User: The target is a co-chaperone DjlA N-terminal domain-containing protein from Hyphomicrobiales: MTKSLDHHEALIYTMVTTSAVDRTMSGAELARIGEIVSHLPIFADYDANGLVDASQACGELLGSESGLDIVLDLVRSSLPMRLRETAYALALEIAAADLDVRPEETRFLELLAEALEIDMLTKSAIERGIRARNQVL

The starting binder is an antibody Fv: VH: QVQLVQSGAEVKKPGASVKVSCKASGYIITDYMMNWMRQAPGQGLEWMGWILTNGSLKTYADKFQGRVTFTLDTSISTAYMELSRLRSDDTAVYYCARELDERYSQPAYWGQGTLVTVSS VL: DVVMTQSPLSLPVTLGQPASISCRSSQSLRGIFGTHSLHWYLQKPGQSPQLLIYLASNRASGVPDRFSGSGSGTDFTLKISRVEAEDVGVYYCMQNVFFLATFGQGTKLEIK

Folding the sequences together gives this model.
Amino acid sequence: MTKSLDHHEALIYTMVTTSAVDRTMSGAELARIGEIVSHLPIFADYDANGLVDASQACGELLGSESGLDIVLDLVRSSLPMRLRETAYALALEIAAADLDVRPEETRFLELLAEALEIDMLTKSAIERGIRARNQVL
Amino acid sequence: QVQLVQSGAEVKKPGASVKVSCKASGYIITDYMMNWMRQAPGQGLEWMGWILTNGSLKTYADKFQGRVTFTLDTSISTAYMELSRLRSDDTAVYYCARELDERYSQPAYWGQGTLVTVSS
Amino acid sequence: DVVMTQSPLSLPVTLGQPASISCRSSQSLRGIFGTHSLHWYLQKPGQSPQLLIYLASNRASGVPDRFSGSGSGTDFTLKISRVEAEDVGVYYCMQNVFFLATFGQGTKLEIK
Repeated sequence: MTKSLDHHEALIYTMVTTSAVDRTMSGAELARIGEIVSHLPIFADYDANGLVDASQACGELLGSESGLDIVLDLVRSSLPMRLRETAYALALEIAAADLDVRPEETRFLELLAEALEIDMLTKSAIERGIRARNQVL
Repeated sequence: QVQLVQSGAEVKKPGASVKVSCKASGYIITDYMMNWMRQAPGQGLEWMGWILTNGSLKTYADKFQGRVTFTLDTSISTAYMELSRLRSDDTAVYYCARELDERYSQPAYWGQGTLVTVSS
Repeated sequence: DVVMTQSPLSLPVTLGQPASISCRSSQSLRGIFGTHSLHWYLQKPGQSPQLLIYLASNRASGVPDRFSGSGSGTDFTLKISRVEAEDVGVYYCMQNVFFLATFGQGTKLEIK
């Protein structure tokens, strides 16, 4: 509960919290996070077998009093400055993957950007890049 | 239409193992989480865990950790639950159930159940 | 682990009368932005369970509107406005917060 996160866990907590705004997560959402963890270079030395345990730990924390604030504080304090943008990009990628961003996901993304102190230009640039990558006809 | 068809009833002796199958149709078995539950005679439902994808993602309830194994055979769209070192209190109907949809994980499509009787 | 406690465990009801089943969790089931990971199932005699209500208040497909769910935090209620003969069975509440699920003990609804 008072344990600090490493940067892998901080990124996982970010993605899990984005997906699980109702404190439950579908198989499709968990599998998508699993694909990111398996392929993104920052996770090259992460044991992907730990994903379910990390997700459960995140969920327990989200269930505690003020749990969202605690998760956001942990993520902010556990990430090097250069990975704060990575965290936001991953959260947005998770939220945008179904082309139907839920209002709850939108609220979380705003809280995340604020907690990570991501300036508006950087935020807009990331949003444009993710939208371009996920465009369909 | 989503349909889950389970293997037939089994009678086992204490100390043996049982493997219950759950054949899925109407969807791609690797796309959705498969839950396993059981229900002892006259008792309530008890969740045992779930499996997702080719078995790379899964969780077992603590009570069953070390005795239960979930597997998938995607070539025949079938999920399996194996319970080892059976005891008489493992006598129950065992259910597989698929999660509701791509967004919500609660079990929604249930198999017909498989009675496993453990007696000497 | 999250403990789910149902009351009553046995519920005899006269046909056409309302019924109410309570479910209490040992910890809050409230999602980050107000949804609740609490679901209701009906197991009719000799059948597999069927989903009735998900996320505390949403009726599953094909469920009559005489069934309704409500509640928040740790206290949840399933209501049947007018009980019909086909409603006989055992009702379970269930939570599935973050990959772990637990069921309540069940409430057996019978026509008296």

Where do they meet?

Advisor: The site centers on the target's V21 to S26 loop and the helix that follows, from G27 to A31. Around these lie a helical stretch including V52, Q56 and G59, and a charged region from D98 to R107. Target residues have no prefix, while binder residues take H: or L: for the heavy or light chain, numbered sequentially along each. Every structure and every change in binding here comes from computation, not measurement.

User: The first candidate is L:F98Y, in CDR-L3, where the phenylalanine rests against R23 and G59. What does adding a hydroxyl do?

Advisor: Predicted affinity stays about level, and the parent sequence, meaning the best design so far, is unchanged. Tyrosine keeps the G59 contact but not the one with R23, and H:E99 stops packing against S26. Either ring seems to fit.

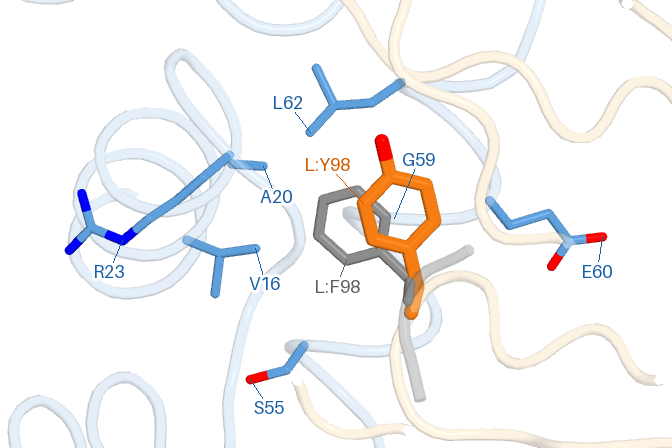
L:F98Y near R23, G59 and E60, with the old side chain gray, the new one orange and target residues blue. In every panel, a dashed line is a polar contact in that particular model; the text counts only contacts that most of the models share.

User: In CDR-L1, L:S37 hydrogen-bonds to the backbone of D22. What about L:S37Y?

Advisor: Predicted affinity falls sharply, so serine stays. No reliable bound arrangement emerges, leaving no new contacts to inspect. A large ring probably cannot fit where a small hydroxyl meets the target loop.

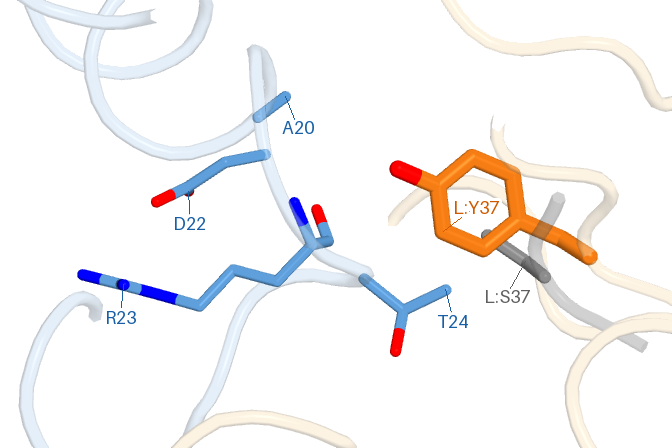
L:S37Y beside D22, R23 and T24.

User: The next candidate pairs L:G31D with L:F98W. The CDR-L1 glycine only grazes V21, D22 and R23, while the phenylalanine contacts R23 and G59.

Advisor: Together they are expected to hurt badly, and neither is kept. The binder cannot be placed with confidence. Aspartate might be repelled by D22, or tryptophan might crowd the helix at G59, but their effects cannot be separated.

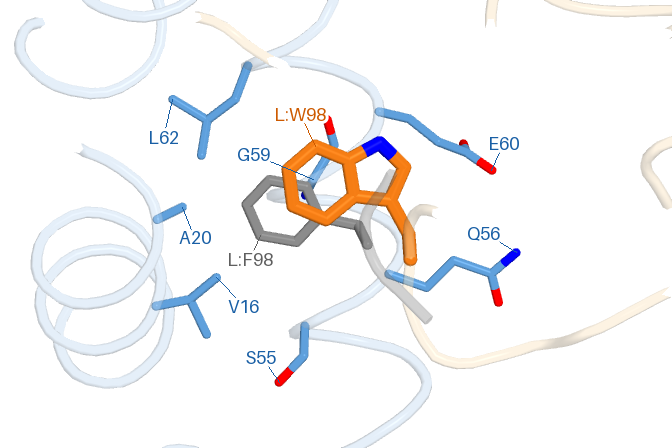
L:F98W among S55, Q56, G59 and E60.

User: L:N96, in CDR-L3, just brushes R23 and T24. How does L:N96H fare?

Advisor: There is little change in predicted affinity, so the parent sequence stands. Histidine finds no lasting target contact, and L:I32 loses its backbone hydrogen bond with V21. The side chain at L:96 appears to contribute little in this setting.

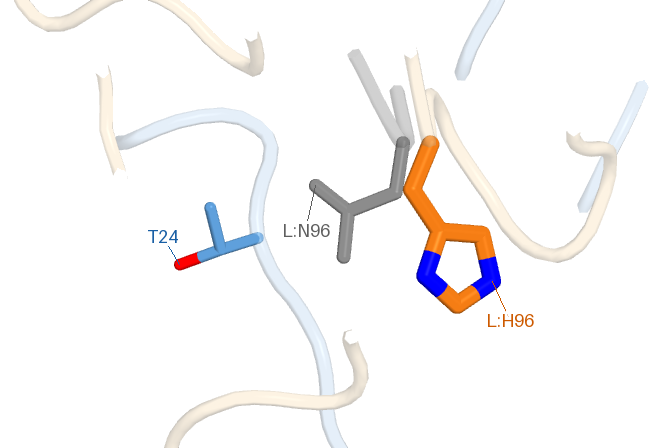
L:N96H next to T24.

User: In CDR-H3, H:R103 hydrogen-bonds to the D100 backbone and lies against R102, despite their shared positive charge. What happens with H:R103K?

Advisor: Predicted affinity is much the same, and arginine remains. Lysine still touches R102 but lacks the D100 bond, and H:S105 loses its bond to the M25 backbone. The close approach of like charges also disappears, which may offset those losses.

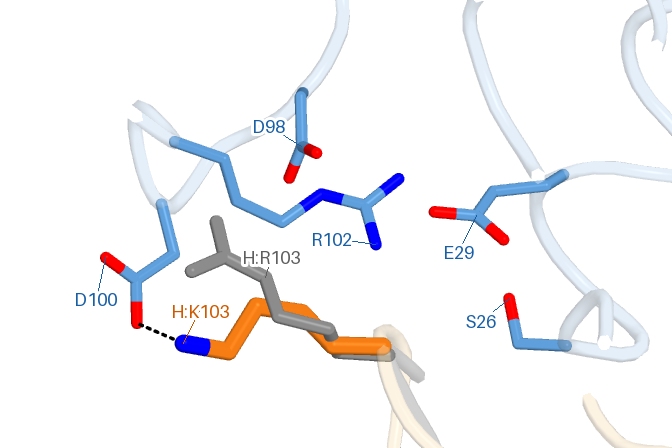
H:R103K with D98, D100 and R102.

User: What about L:G31F alone, replacing the glycine that skims V21, D22 and R23?

Advisor: Predicted affinity rises, and this becomes the parent sequence. The ring lies along D22, R23 and T24. R23 also gains packing from H:Y104 and a bond from the backbone of H:R103, though the two arginines' charges draw close. Contacts of H:E99 with S26, H:R103 with R102 and H:S105 with M25 drop away. The likely benefit is that phenylalanine covers loop surface that glycine leaves open.

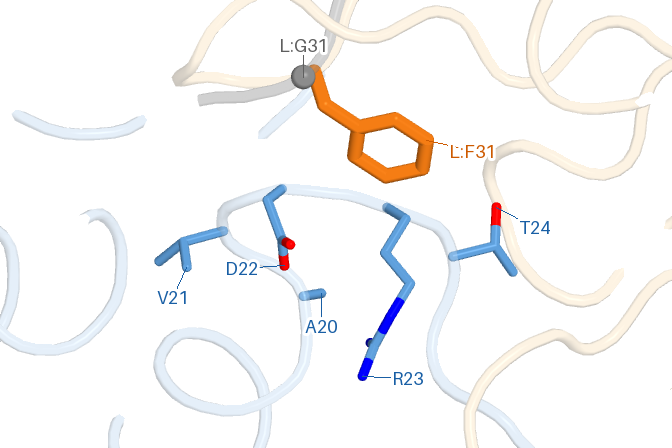
L:G31F along the target stretch from A20 to T24.

User: In this parent sequence, L:S37 hydrogen-bonds to T24. What does L:S37K do?

Advisor: It is expected to hurt and is not carried forward. Lysine touches T24 without the hydrogen bond. L:F31 loses contact with D22, and backbone bonds from H:R103 to R23 and from L:F33 to V21 vanish. The longer side chain seems to disturb the fit along the loop.

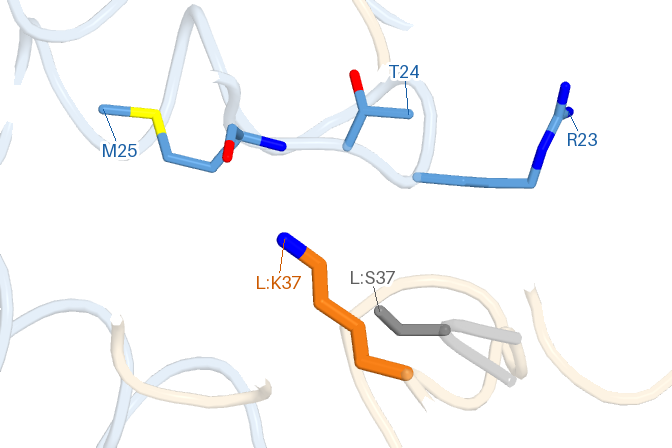
L:S37K beside R23, T24 and M25.

User: Another candidate combines H:S105R and L:S37Q. The CDR-H3 serine lightly touches T24, M25 and S26, and the light-chain serine has its bond to T24.

Advisor: Predicted affinity decreases steeply, so both serines stay. No dependable complex is predicted. Both mutations add bulk against the same loop, making crowding plausible, although neither can be blamed individually.

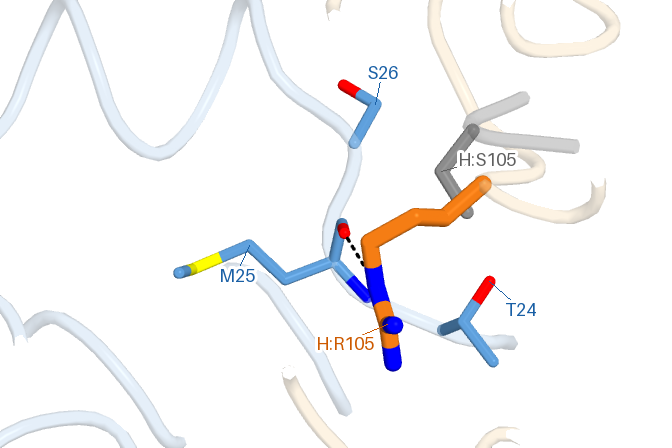
H:S105R with T24, M25 and S26.

User: H:E99, in CDR-H3, hydrogen-bonds to the backbone of G27. How does H:E99Y compare?

Advisor: Predicted affinity falls a long way, and glutamate is retained. The binder's position is too uncertain to read contacts from. A carboxylate suits the exposed backbone NH groups at the start of a helix, where G27 sits, so tyrosine probably gives up that match while adding bulk.

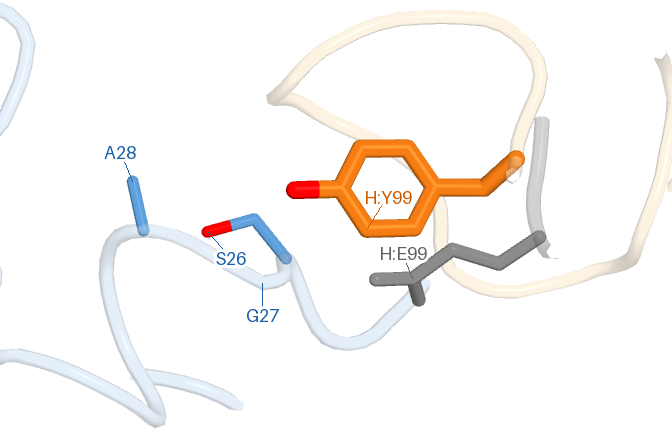
H:E99Y near S26, G27 and A28.

User: Next come H:Y104N and L:F99L together. The CDR-H3 tyrosine leans on R23, and the CDR-L3 phenylalanine on M25, S55 and Q56.

Advisor: Predicted affinity increases, and both mutations enter the parent sequence. Asparagine hydrogen-bonds to R23, while leucine keeps only the Q56 contact. H:R103 gives up its backbone bond and charge conflict with R23, packs against R102 and forms a salt bridge with E105. H:E99 regains S26. Better polar pairing around CDR-H3 could explain the gain, but neither mutation is tested alone.

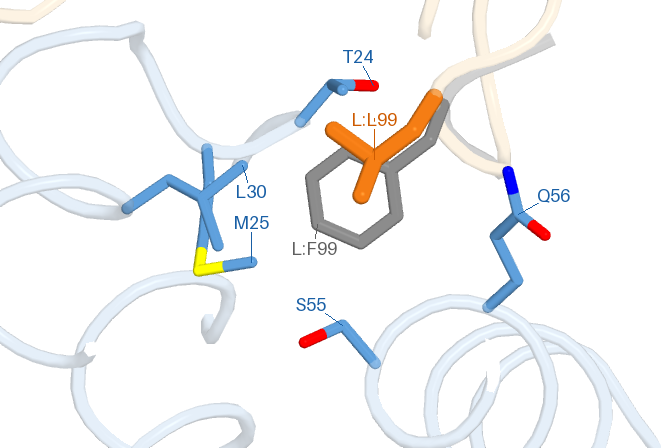
L:F99L among M25, S55 and Q56.

User: In CDR-H2, H:T59 makes only glancing contact with V52 and Q56. What about H:T59E?

Advisor: Predicted affinity holds roughly steady, so threonine stays. Glutamate sits near the similarly charged D53, while H:T53 gains contact with A31, and H:E99 packs against G27 and bonds to the A28 backbone. The repulsion and the added contacts may cancel.

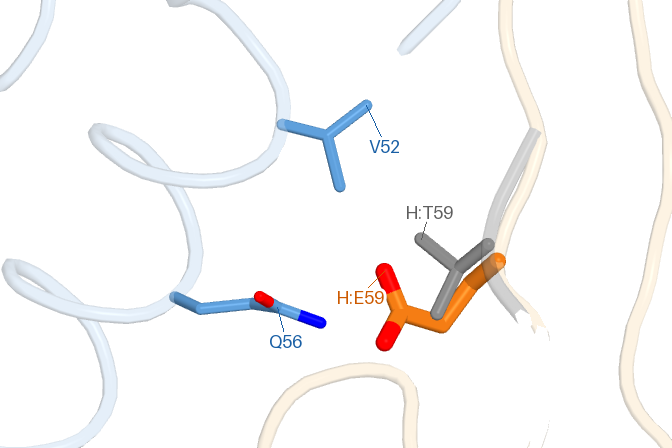
H:T59E beside V52 and Q56.

User: L:V97, in CDR-L3, now bonds to T24 through its backbone. Does L:V97L change anything?

Advisor: It is expected to make little difference and is not adopted. Leucine only grazes T24, without the hydrogen bond, which suggests that this particular bond matters little.

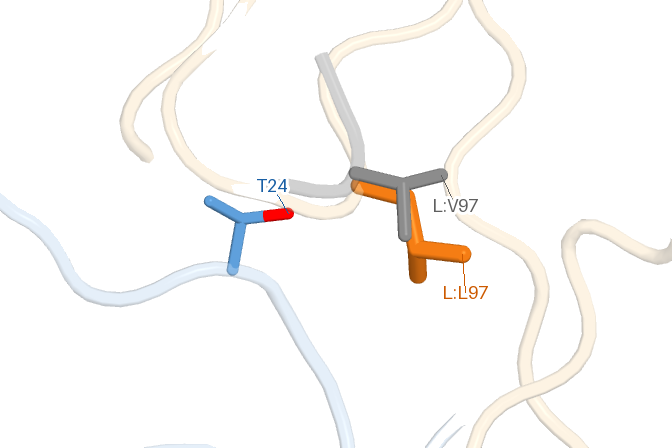
L:V97L next to T24.

User: L:I32, in CDR-L1, sits against the hydrophobic V21, L62 and L68. What follows from L:I32P?

Advisor: This mutation is expected to help, and it joins the parent sequence. Proline keeps V21 and L68 but loses L62. L:F33 now reaches L68, L:S37 bonds to the T24 backbone and L:N96 packs against T24, although the salt bridge from H:R103 to E105 goes. Proline restricts the backbone and may hold CDR-L1 in a shape that seats its neighbors better.

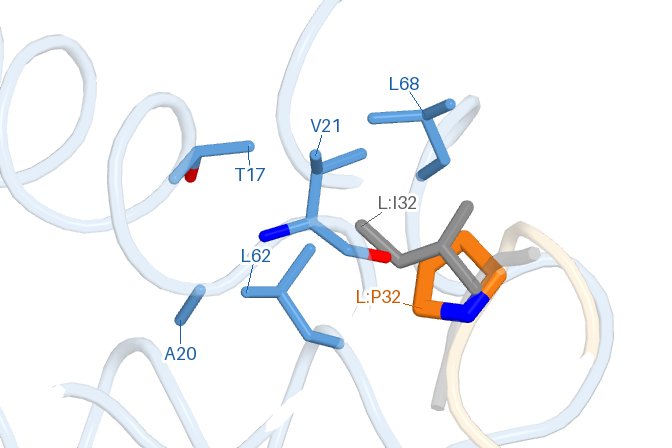
L:I32P with V21, L62 and L68.

User: L:L99 rests on Q56. What does L:L99R do there?

Advisor: Predicted affinity decreases, so leucine remains. Arginine still contacts Q56 and H:E99 gains a bond to the A28 backbone, but L:F98 loses G59. A long, charged side chain may unsettle a spot that accommodates the nonpolar phenylalanine and leucine.

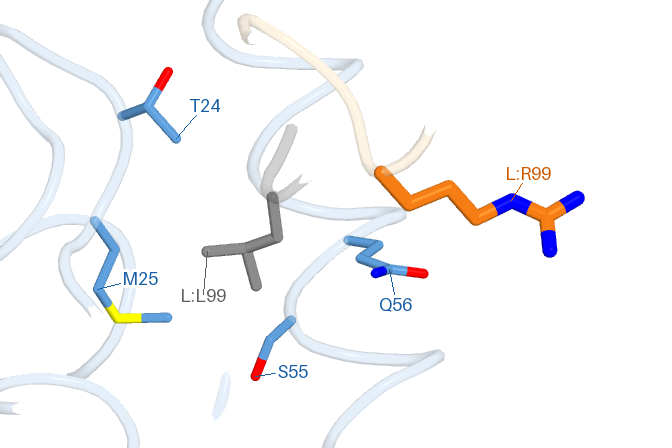
L:L99R near M25, S55 and Q56.

User: H:L57, in CDR-H2, lies against L30. And H:L57S?

Advisor: Predicted affinity falls greatly, and the mutation is dropped. Serine hydrogen-bonds to E35, but the L30 contact is gone, as are bonds from H:R103 to D100, H:N104 to R23 and L:S37 to the T24 backbone. Such scattered losses suggest that leucine's hydrophobic contact helps position the whole binder.

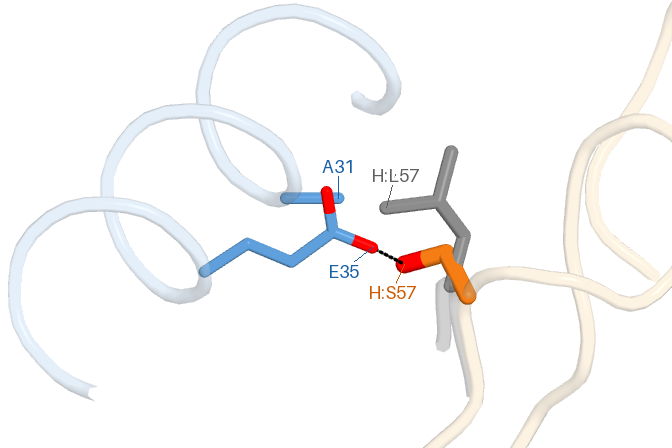
H:L57S near A31 and E35, with the old binder laid onto the new pose.

User: Which design is best overall?

Advisor: It is the one carrying L:G31F, L:I32P, L:F99L and H:Y104N. Its predicted affinity is far above that of the start, and its interface is modelled with confidence.

Its sequence is: VH: QVQLVQSGAEVKKPGASVKVSCKASGYIITDYMMNWMRQAPGQGLEWMGWILTNGSLKTYADKFQGRVTFTLDTSISTAYMELSRLRSDDTAVYYCARELDERNSQPAYWGQGTLVTVSS VL: DVVMTQSPLSLPVTLGQPASISCRSSQSLRFPFGTHSLHWYLQKPGQSPQLLIYLASNRASGVPDRFSGSGSGTDFTLKISRVEAEDVGVYYCMQNVFLLATFGQGTKLEIK

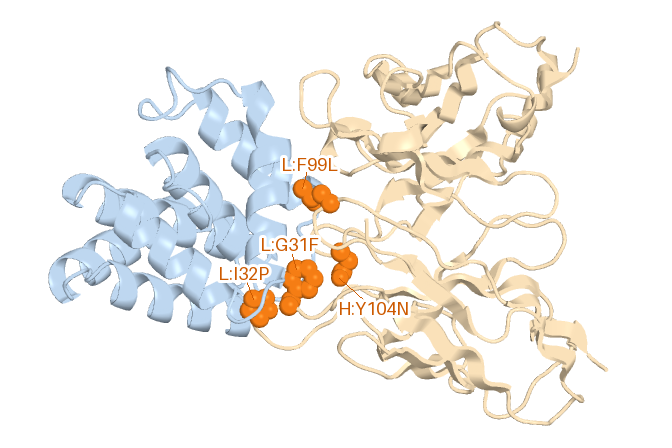
The whole final complex, with the target pale blue, the binder pale orange and side chains that differ from the start as orange spheres.

User: What does this target want from a binder?

Advisor: The predictions favor a close fit around the V21 to S26 loop. That means an aromatic ring at L:31 covering V21 through T24, proline at L:32 with L:F33 against V21 and L68, and a small hydrogen-bonding serine at L:37 for T24. They also favor, as a pair, asparagine at H:104 bonding to R23 and leucine at L:99 against Q56.

At the following helix, they favor glutamate at H:99 for the G27 backbone and a hydrophobic side chain at H:57, which joins H:W50 and H:L52 around L30. The single mutations at H:59, H:103, L:96, L:97 and L:98 leave predicted affinity about the same.

The predictions argue against larger residues at L:37, tyrosine at H:99, serine at H:57 and arginine at L:99. They also disfavor L:G31D with L:F98W, and H:S105R with L:S37Q. Overall, added bulk is expected to help where it covers open loop surface, as at L:31, and to hurt where it displaces the side-chain hydrogen bonds of L:S37 or H:E99.